The starting design was an antibody Fv modelled against a helical surface of a staphylococcal protein, of which the sequence here may be a single domain. All three light-chain CDRs touched the target, and the heavy chain covered a smaller adjoining patch.

Target: MNYITTYLDKMTKNTFYTSLVEYRQYLDKKMRSIEMYIKYLIERKAYVEKLIDCLTLTLENKYIDMIDEDYIYCAQEIEHSEIEKIKKELNEMEADYARIESDLSHQAVERANIETECDLIERISLVA

Starting design: VH: QVQLQESGPGLVKPSETLSLTCTVSGFSINDLLWHWVRQAPGKGLEWLGVIVYGGKTKYNTPFTSRLTISVDTSKNQFSLKLSSVTAADTAVYYCARFQGPIFAHWGQGTLVTVSS VL: EIVLTQSPDFQSVTPKEKVTITCRASQSEYGFLHWYQQKPDQSPKLLIKHRSILQSGIPSRFSGSGSGTDFTLTINSLEAEDAATYYCQQDDGISSTFGQGTKLEIK

Here is the predicted structure of the unmutated complex.
Amino acid sequence: MNYITTYLDKMTKNTFYTSLVEYRQYLDKKMRSIEMYIKYLIERKAYVEKLIDCLTLTLENKYIDMIDEDYIYCAQEIEHSEIEKIKKELNEMEADYARIESDLSHQAVERANIETECDLIERISLVA
Amino acid sequence: QVQLQESGPGLVKPSETLSLTCTVSGFSINDLLWHWVRQAPGKGLEWLGVIVYGGKTKYNTPFTSRLTISVDTSKNQFSLKLSSVTAADTAVYYCARFQGPIFAHWGQGTLVTVSS
Amino acid sequence: EIVLTQSPDFQSVTPKEKVTITCRASQSEYGFLHWYQQKPDQSPKLLIKHRSILQSGIPSRFSGSGSGTDFTLTINSLEAEDAATYYCQQDDGISSTFGQGTKLEIK
Repeated sequence: MNYITTYLDKMTKNTFYTSLVEYRQYLDKKMRSIEMYIKYLIERKAYVEKLIDCLTLTLENKYIDMIDEDYIYCAQEIEHSEIEKIKKELNEMEADYARIESDLSHQAVERANIETECDLIERISLVA
Repeated sequence: QVQLQESGPGLVKPSETLSLTCTVSGFSINDLLWHWVRQAPGKGLEWLGVIVYGGKTKYNTPFTSRLTISVDTSKNQFSLKLSSVTAADTAVYYCARFQGPIFAHWGQGTLVTVSS
Repeated sequence: EIVLTQSPDFQSVTPKEKVTITCRASQSEYGFLHWYQQKPDQSPKLLIKHRSILQSGIPSRFSGSGSGTDFTLTINSLEAEDAATYYCQQDDGISSTFGQGTKLEIK
């Protein structure tokens, strides 16, 4: 009783679907879209991590250059400015990685919600 | 496979010099950065310093007057010397490597006790 | 000089619960906050680099977040093997500073 009432309320609130078959097809299409986006996010995350690794190595090399005792003051100030630019870019890449992780978490929840709705539709179909 | 192994005397008398060696295998010591970290019993991790290939060093501020880190490329080793030790220098000493996306290599640690 | 202050210093925790450990930096630092786990009589083990990047072989129940001066390590469903001391670390590629550590014990 509560499952059927909840299902009908959801259909009238969210969509103009008139049949269970059409709503299930909508969920399948939405699921494929979510899975494609998750794949994109995983690939994007791996790419951003590689950029972070490259920037980290570049920064290490800049710091090693600064340890040289033969640096003049002006050369040291130029290297410091370049180091701060690399640190800022690294911070932006780390923020991008964190946003991608957050997006992945949101998509995982949405996928689980759709799976739950599909299971409810299957249970309703067996009763009918 | 990268391995780091600390070695040296486990007991040092007060006012003397603590001396440790880290033997590196699987990588050339000509890599960029090699670190020493210590941990007093029941206490947290304390970074001591780093040596760069070519012998340049940077030390944590409290140790600048007592600490020397050096490298021996012929033995693929880097070393720690801490002068004028007291009981407060009793700790497990770790050597460690950090470099870009390949890092988190730590030795097993060696306990050095400062006692008469 | 950057000081890293962790909270709490110690926590006794029931398995399966969510645990949050914080690290506060004395000034804003770009890019180089990392988290380590140390079990008794073992060397430290890197868990998370660059605030949030989980290392290979580390269980997905571990995550990191934060920006500016405030950073967190989260364990979403604590396991018995997670009893350890956890450290945050600031590293600029040359110099390094550790937080004082957070010890987790199982109830």

Binder residues carry H: or L: for the heavy or light chain, and target residues have no prefix. Numbering is sequential along each chain, not by an antibody scheme. The light chain lay over E49, D53, K87 and E94, and the heavy chain over E60, I64 and I67. Every structure and effect on binding was computed by a prediction model, and none was measured.

The first design changed K to E at position H:56, Q to G at H:99 and I to L at L:53. H:K56 had rested on I67 and paired with D68, H:Q99 had no stable contact, and L:I53 had lain against E49, I52 and Y97. Per the model, these substitutions probably lowered affinity greatly, and the start remained the working design. No reliable pose emerged. An acid facing D68 may have been repelled, but its effect was not isolated.

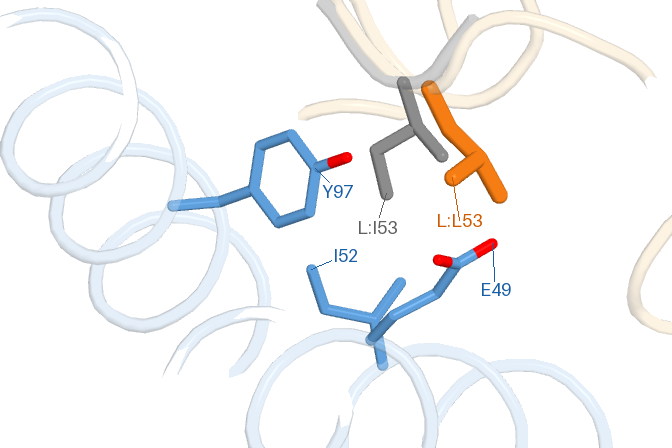
I to L at L:53, overlaid near E49, I52 and Y97, with the old side chain gray, the new one orange and target residues blue. Only one of the repeated predictions is pictured each time, with dashes for its possible hydrogen bonds; the description keeps to bonds found in a majority of the models.

Next came Y to F at position L:30, S to R at L:52 and D to L at L:92. The tyrosine had covered K87, K88 and N91, the serine had grazed Y97 and A98, and the aspartate had leaned on Y63. This variant gave a large predicted affinity loss and was dropped. The model could not place it with confidence, leaving the cause open.

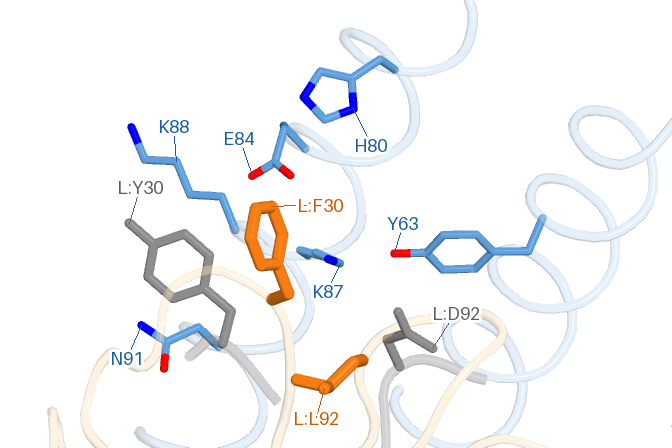
Y to F at L:30 and D to L at L:92, overlaid near Y63, K87, K88 and N91.

A single substitution, F to I at position L:32, replaced a ring seated against L59, K87 and L90. The expected effect on affinity was detrimental, so phenylalanine stayed. The pose was uncertain, though the smaller side chain may have filled the space less well in this background.

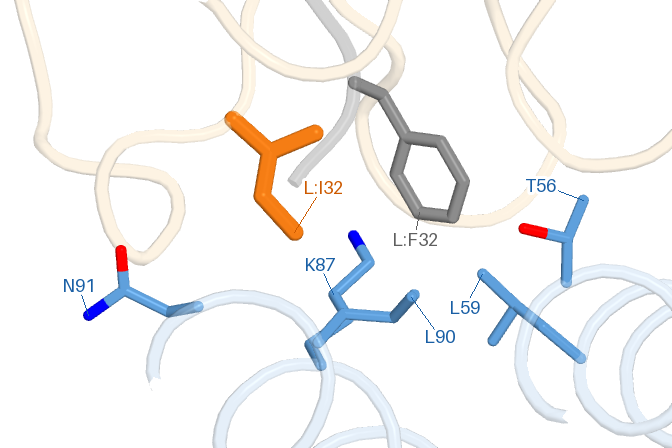
F to I at L:32, with L59, K87 and L90.

P to G at position H:101 altered a CDR-H3 residue with no lasting target contact. Predicted affinity turned out far higher, and this became the working design. The glycine only brushed E60, while H:Q99 now lay against L57. Removing proline's backbone constraint probably let the loop settle against the helix.

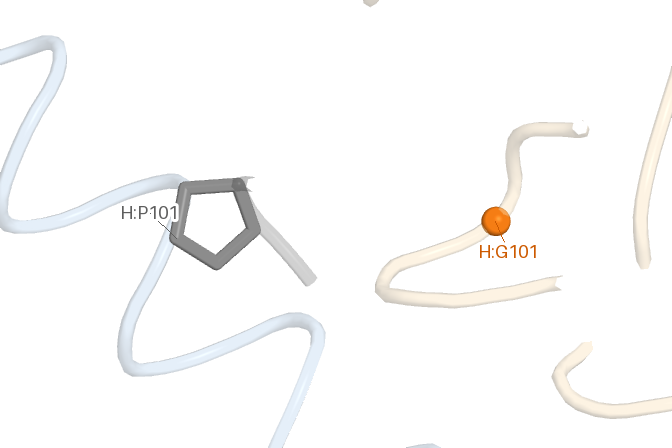
P to G at H:101, with no target residue near enough to draw.

S to D at position L:52 replaced a serine at the fringe of E94, Y97 and A98. Per the model, it probably cut affinity sharply, and serine was retained. There was no trustworthy pose, but a carboxylate so near E94 would plausibly be repelled.

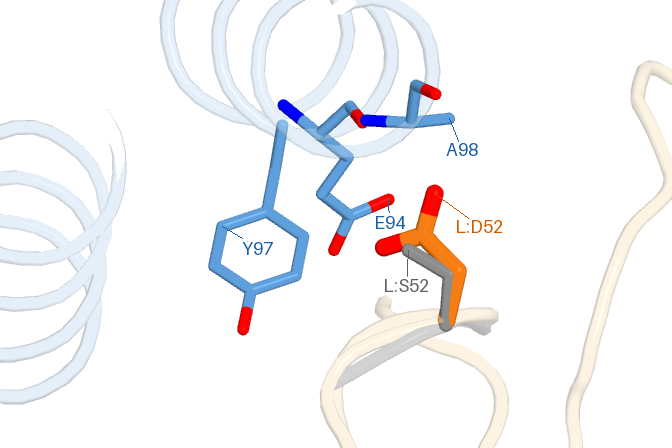
S to D at L:52, overlaid near E94, Y97 and A98.

Another design paired K to I at position H:56 with F to V at L:32. The lysine had touched I67, and the phenylalanine L59, K87 and L90. The variant showed a large predicted loss of affinity and was set aside. Its placement was unresolved; either shorter side chain might have fallen short of its partners.

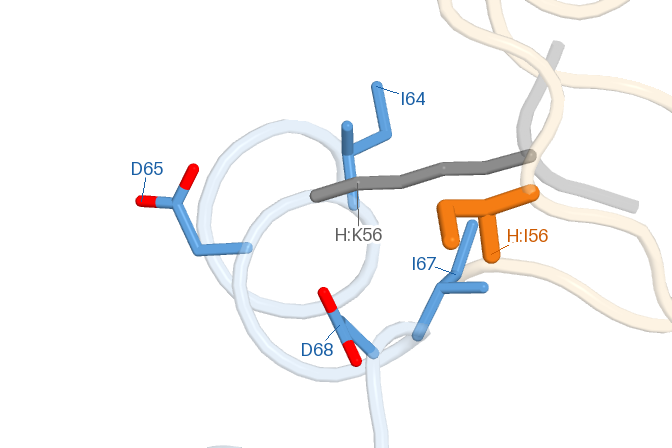
K to I at H:56, overlaid near I64, D65, I67 and D68.

Three glycines were then replaced: G to R at position H:100, G to D at H:101 and G to D at L:31. H:G100 had hydrogen-bonded to E60 through its backbone, H:G101 had skimmed E60, and L:G31 had skimmed E94. The modelled effect on affinity was strongly detrimental, and the glycines stayed. No dependable pose was found, although both new acids replaced residues near target glutamates, suggesting repulsion.

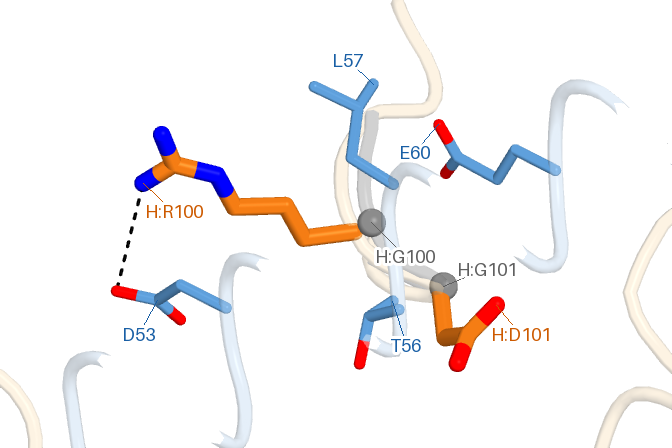
G to R at H:100 and G to D at H:101, with D53, T56, L57 and E60.

R to A at position L:51 came with D to Y at L:92. The arginine had made a hydrogen bond to N91 and a salt bridge to E94, while the aspartate had only grazed Y63 and K87. Computed affinity turned out much lower, and neither substitution was kept. The alanine had no stable contact, and the tyrosine hardly reached Y63. The pose shifted, with L:K49 pairing with E94 while L:Y30 left K87, L:F32 left L59 and H:Q99 left L57. Losing the arginine may have freed the binder to slide.

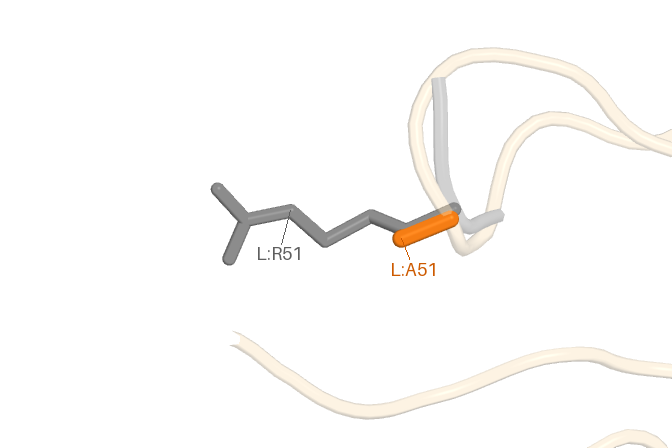
R to A at L:51, with no target residue near enough to draw.

G to R at position H:100 was then combined with F to I at L:32. The glycine had offered its backbone to E60, and the ring had met L59, K87 and L90. Per the model, the pair probably boosted affinity, and both entered the working design. H:R100 kept the backbone bond and lay along D53 and T56, L:I32 retained only L90, and L:H50 gained a hydrogen bond to T56, while H:Q99 lost L57. Since the isoleucine had been unfavorable alone in an earlier background, the arginine's added reach was the likelier help, though it was not tested separately.

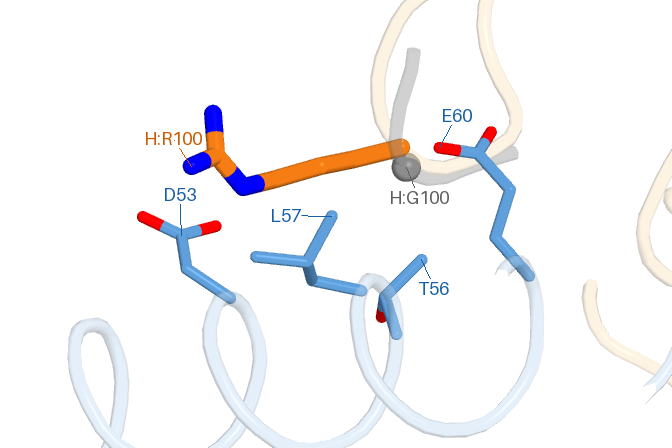
G to R at H:100, with D53, T56, L57 and E60.

The following design changed Q to R at position H:99, R to A at L:51 and D to S at L:91. H:Q99 had lightly touched E60 and L:D91 had lightly touched T56, whereas L:R51 had held N91 and E94. This variant produced a large predicted affinity loss and was discarded. H:R99 only brushed E60, and neither new light-chain residue kept a steady contact. Both designs with L:A51 had fared badly, pointing to the missing hydrogen bond and salt bridge.

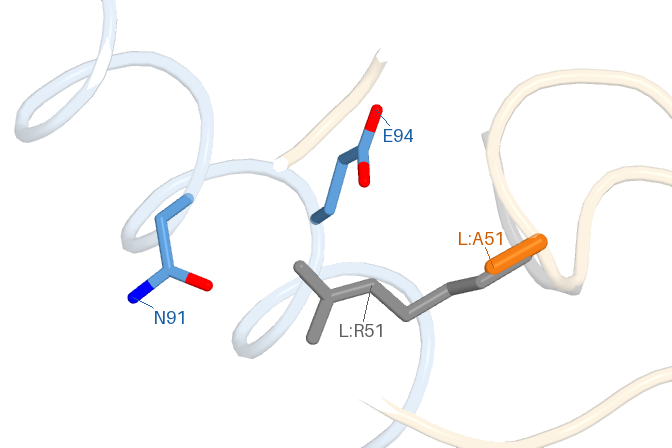
R to A at L:51, with N91 and E94.

R to Y at position H:100 accompanied H to R at L:50 and S to W at L:52. H:R100 had contacted D53, T56 and E60. L:H50 had nestled among I52, T56, L90 and E94, hydrogen-bonding to T56 and E94, and L:S52 had bordered Y97 and A98. The expected effect on affinity was severely detrimental, so the working design stood. With no firm pose, crowding by the larger CDR-L2 side chains was only a possibility.

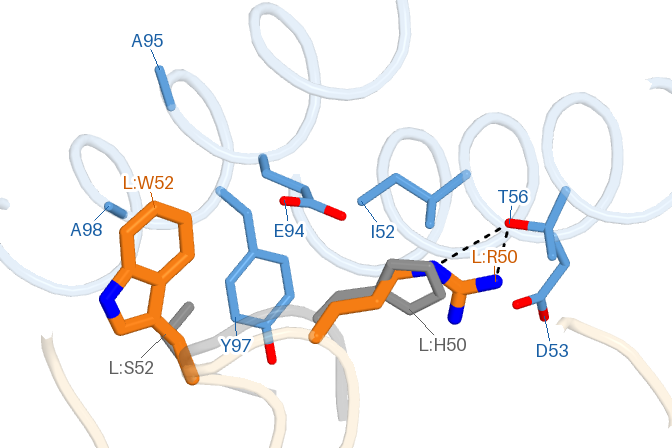
H to R at L:50 and S to W at L:52, with I52, T56, E94, Y97 and A98.

G to S at position H:101 replaced a residue in glancing contact with T56 and E60. Predicted affinity turned out essentially unchanged, and glycine was kept. Serine made the same light contacts, although the hydrogen bonds from L:H50 to T56 and L:D92 to Y63 disappeared. This suggested that the earlier gain here owed more to removing proline than to glycine specifically.

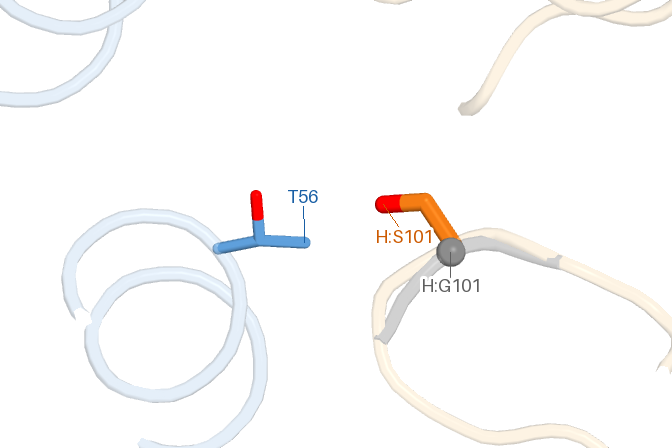
G to S at H:101, with T56.

Next were R to Q at position H:100, R to Y at L:51 and S to G at L:52. H:R100 had engaged D53, T56 and E60, L:R51 had bonded to N91 and E94, and L:S52 had just reached Y97 and A98. Per the model, the set probably reduced affinity greatly, and it was not carried forward. The pose was unreliable, but the result again fitted a need for arginine opposite E94.

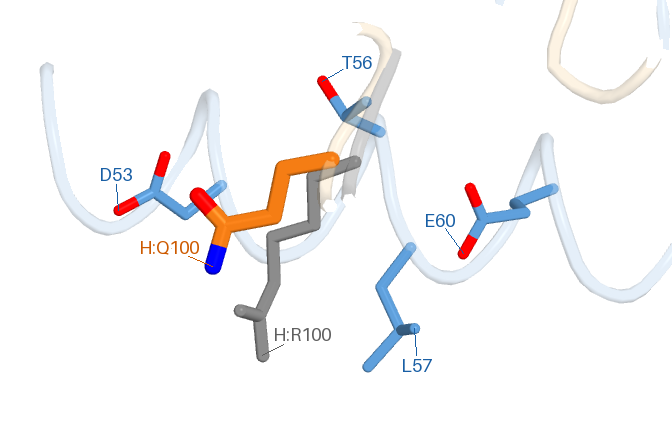
R to Q at H:100, overlaid near D53, T56, L57 and E60.

F to Q at position H:98 was made with R to D at H:100 and D to S at L:91. H:F98 had grazed E60, H:R100 had rested on D53 and T56 with its backbone bonded to E60, and L:D91 had grazed T56. The variant gave a predicted affinity gain and became the working design. H:Q98 and the backbone of H:G101 now both hydrogen-bonded to E60, while H:D100 only skimmed T56 and E60 and L:S91 had no stable contact. L:Y30 traded K88 for L90, L:D92 lost its hydrogen bond to Y63, and L:E29 approached the like-charged E84. Better pairing of E60 may have outweighed the costs, though no substitution could be credited alone.

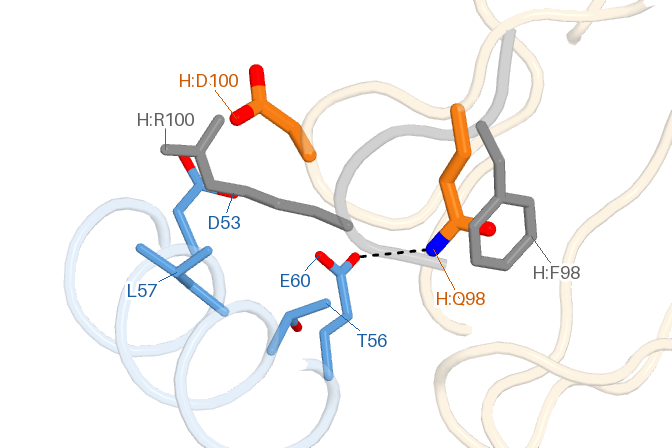
R to D at H:100 and F to Q at H:98, with D53, T56, L57 and E60.

A further design changed K to I at position H:56, Y to S at L:30 and K to Y at L:49. H:K56 had lain on I67 and bonded to the backbone of I64. L:Y30 had spanned K87, L90, N91 and E94, hydrogen-bonding to the last, and the framework residue L:K49 had formed salt bridges with E49 and D53. Modelled affinity turned out far lower, and the substitutions were dropped. No convincing pose remained, plausibly because three well-connected side chains went at once.

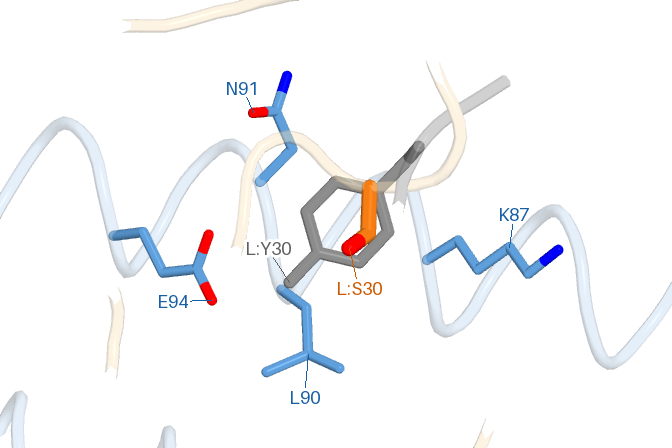
Y to S at L:30, overlaid near K87, L90, N91 and E94.

The best design overall carried F to Q at H:98, G to D at H:100, P to G at H:101, F to I at L:32 and D to S at L:91. It was predicted to bind far better than the start, with a confidently modelled interface.

Final design: VH: QVQLQESGPGLVKPSETLSLTCTVSGFSINDLLWHWVRQAPGKGLEWLGVIVYGGKTKYNTPFTSRLTISVDTSKNQFSLKLSSVTAADTAVYYCARQQDGIFAHWGQGTLVTVSS VL: EIVLTQSPDFQSVTPKEKVTITCRASQSEYGILHWYQQKPDQSPKLLIKHRSILQSGIPSRFSGSGSGTDFTLTINSLEAEDAATYYCQQSDGISSTFGQGTKLEIK

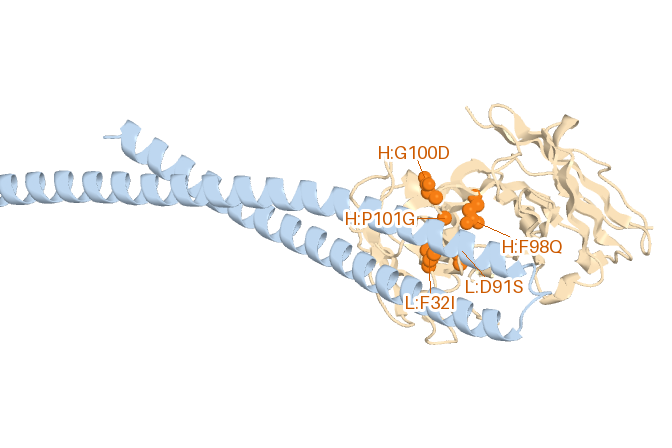
The final complex, with the target pale blue, the binder pale orange and side chains differing from the start as orange spheres.

The predictions favored a binder that met this target's acids with positive charges and hydrogen-bond donors: L:K49 at E49 and D53, L:H50 at T56 and E94, and L:R51 at N91 and E94. E60 was best served by a glutamine at H:98 and a small, uncharged residue other than proline at H:101, while H:100 accommodated either charge in suitable company. Packing came from the aromatic L:Y30 along K87 to E94, from the aliphatic H:L33 and H:V52 on I64, L:I32 on L90, L:I53 on Y97 and L:I94 on Y63 and I67, and from the long side chain of H:K56 on I67. The predictions most directly disfavored proline at H:101 and an acid at L:52. On the weaker evidence of combined substitutions, they also argued against removing L:R51, adding bulk to CDR-L2, or replacing H:K56, L:Y30 or L:K49.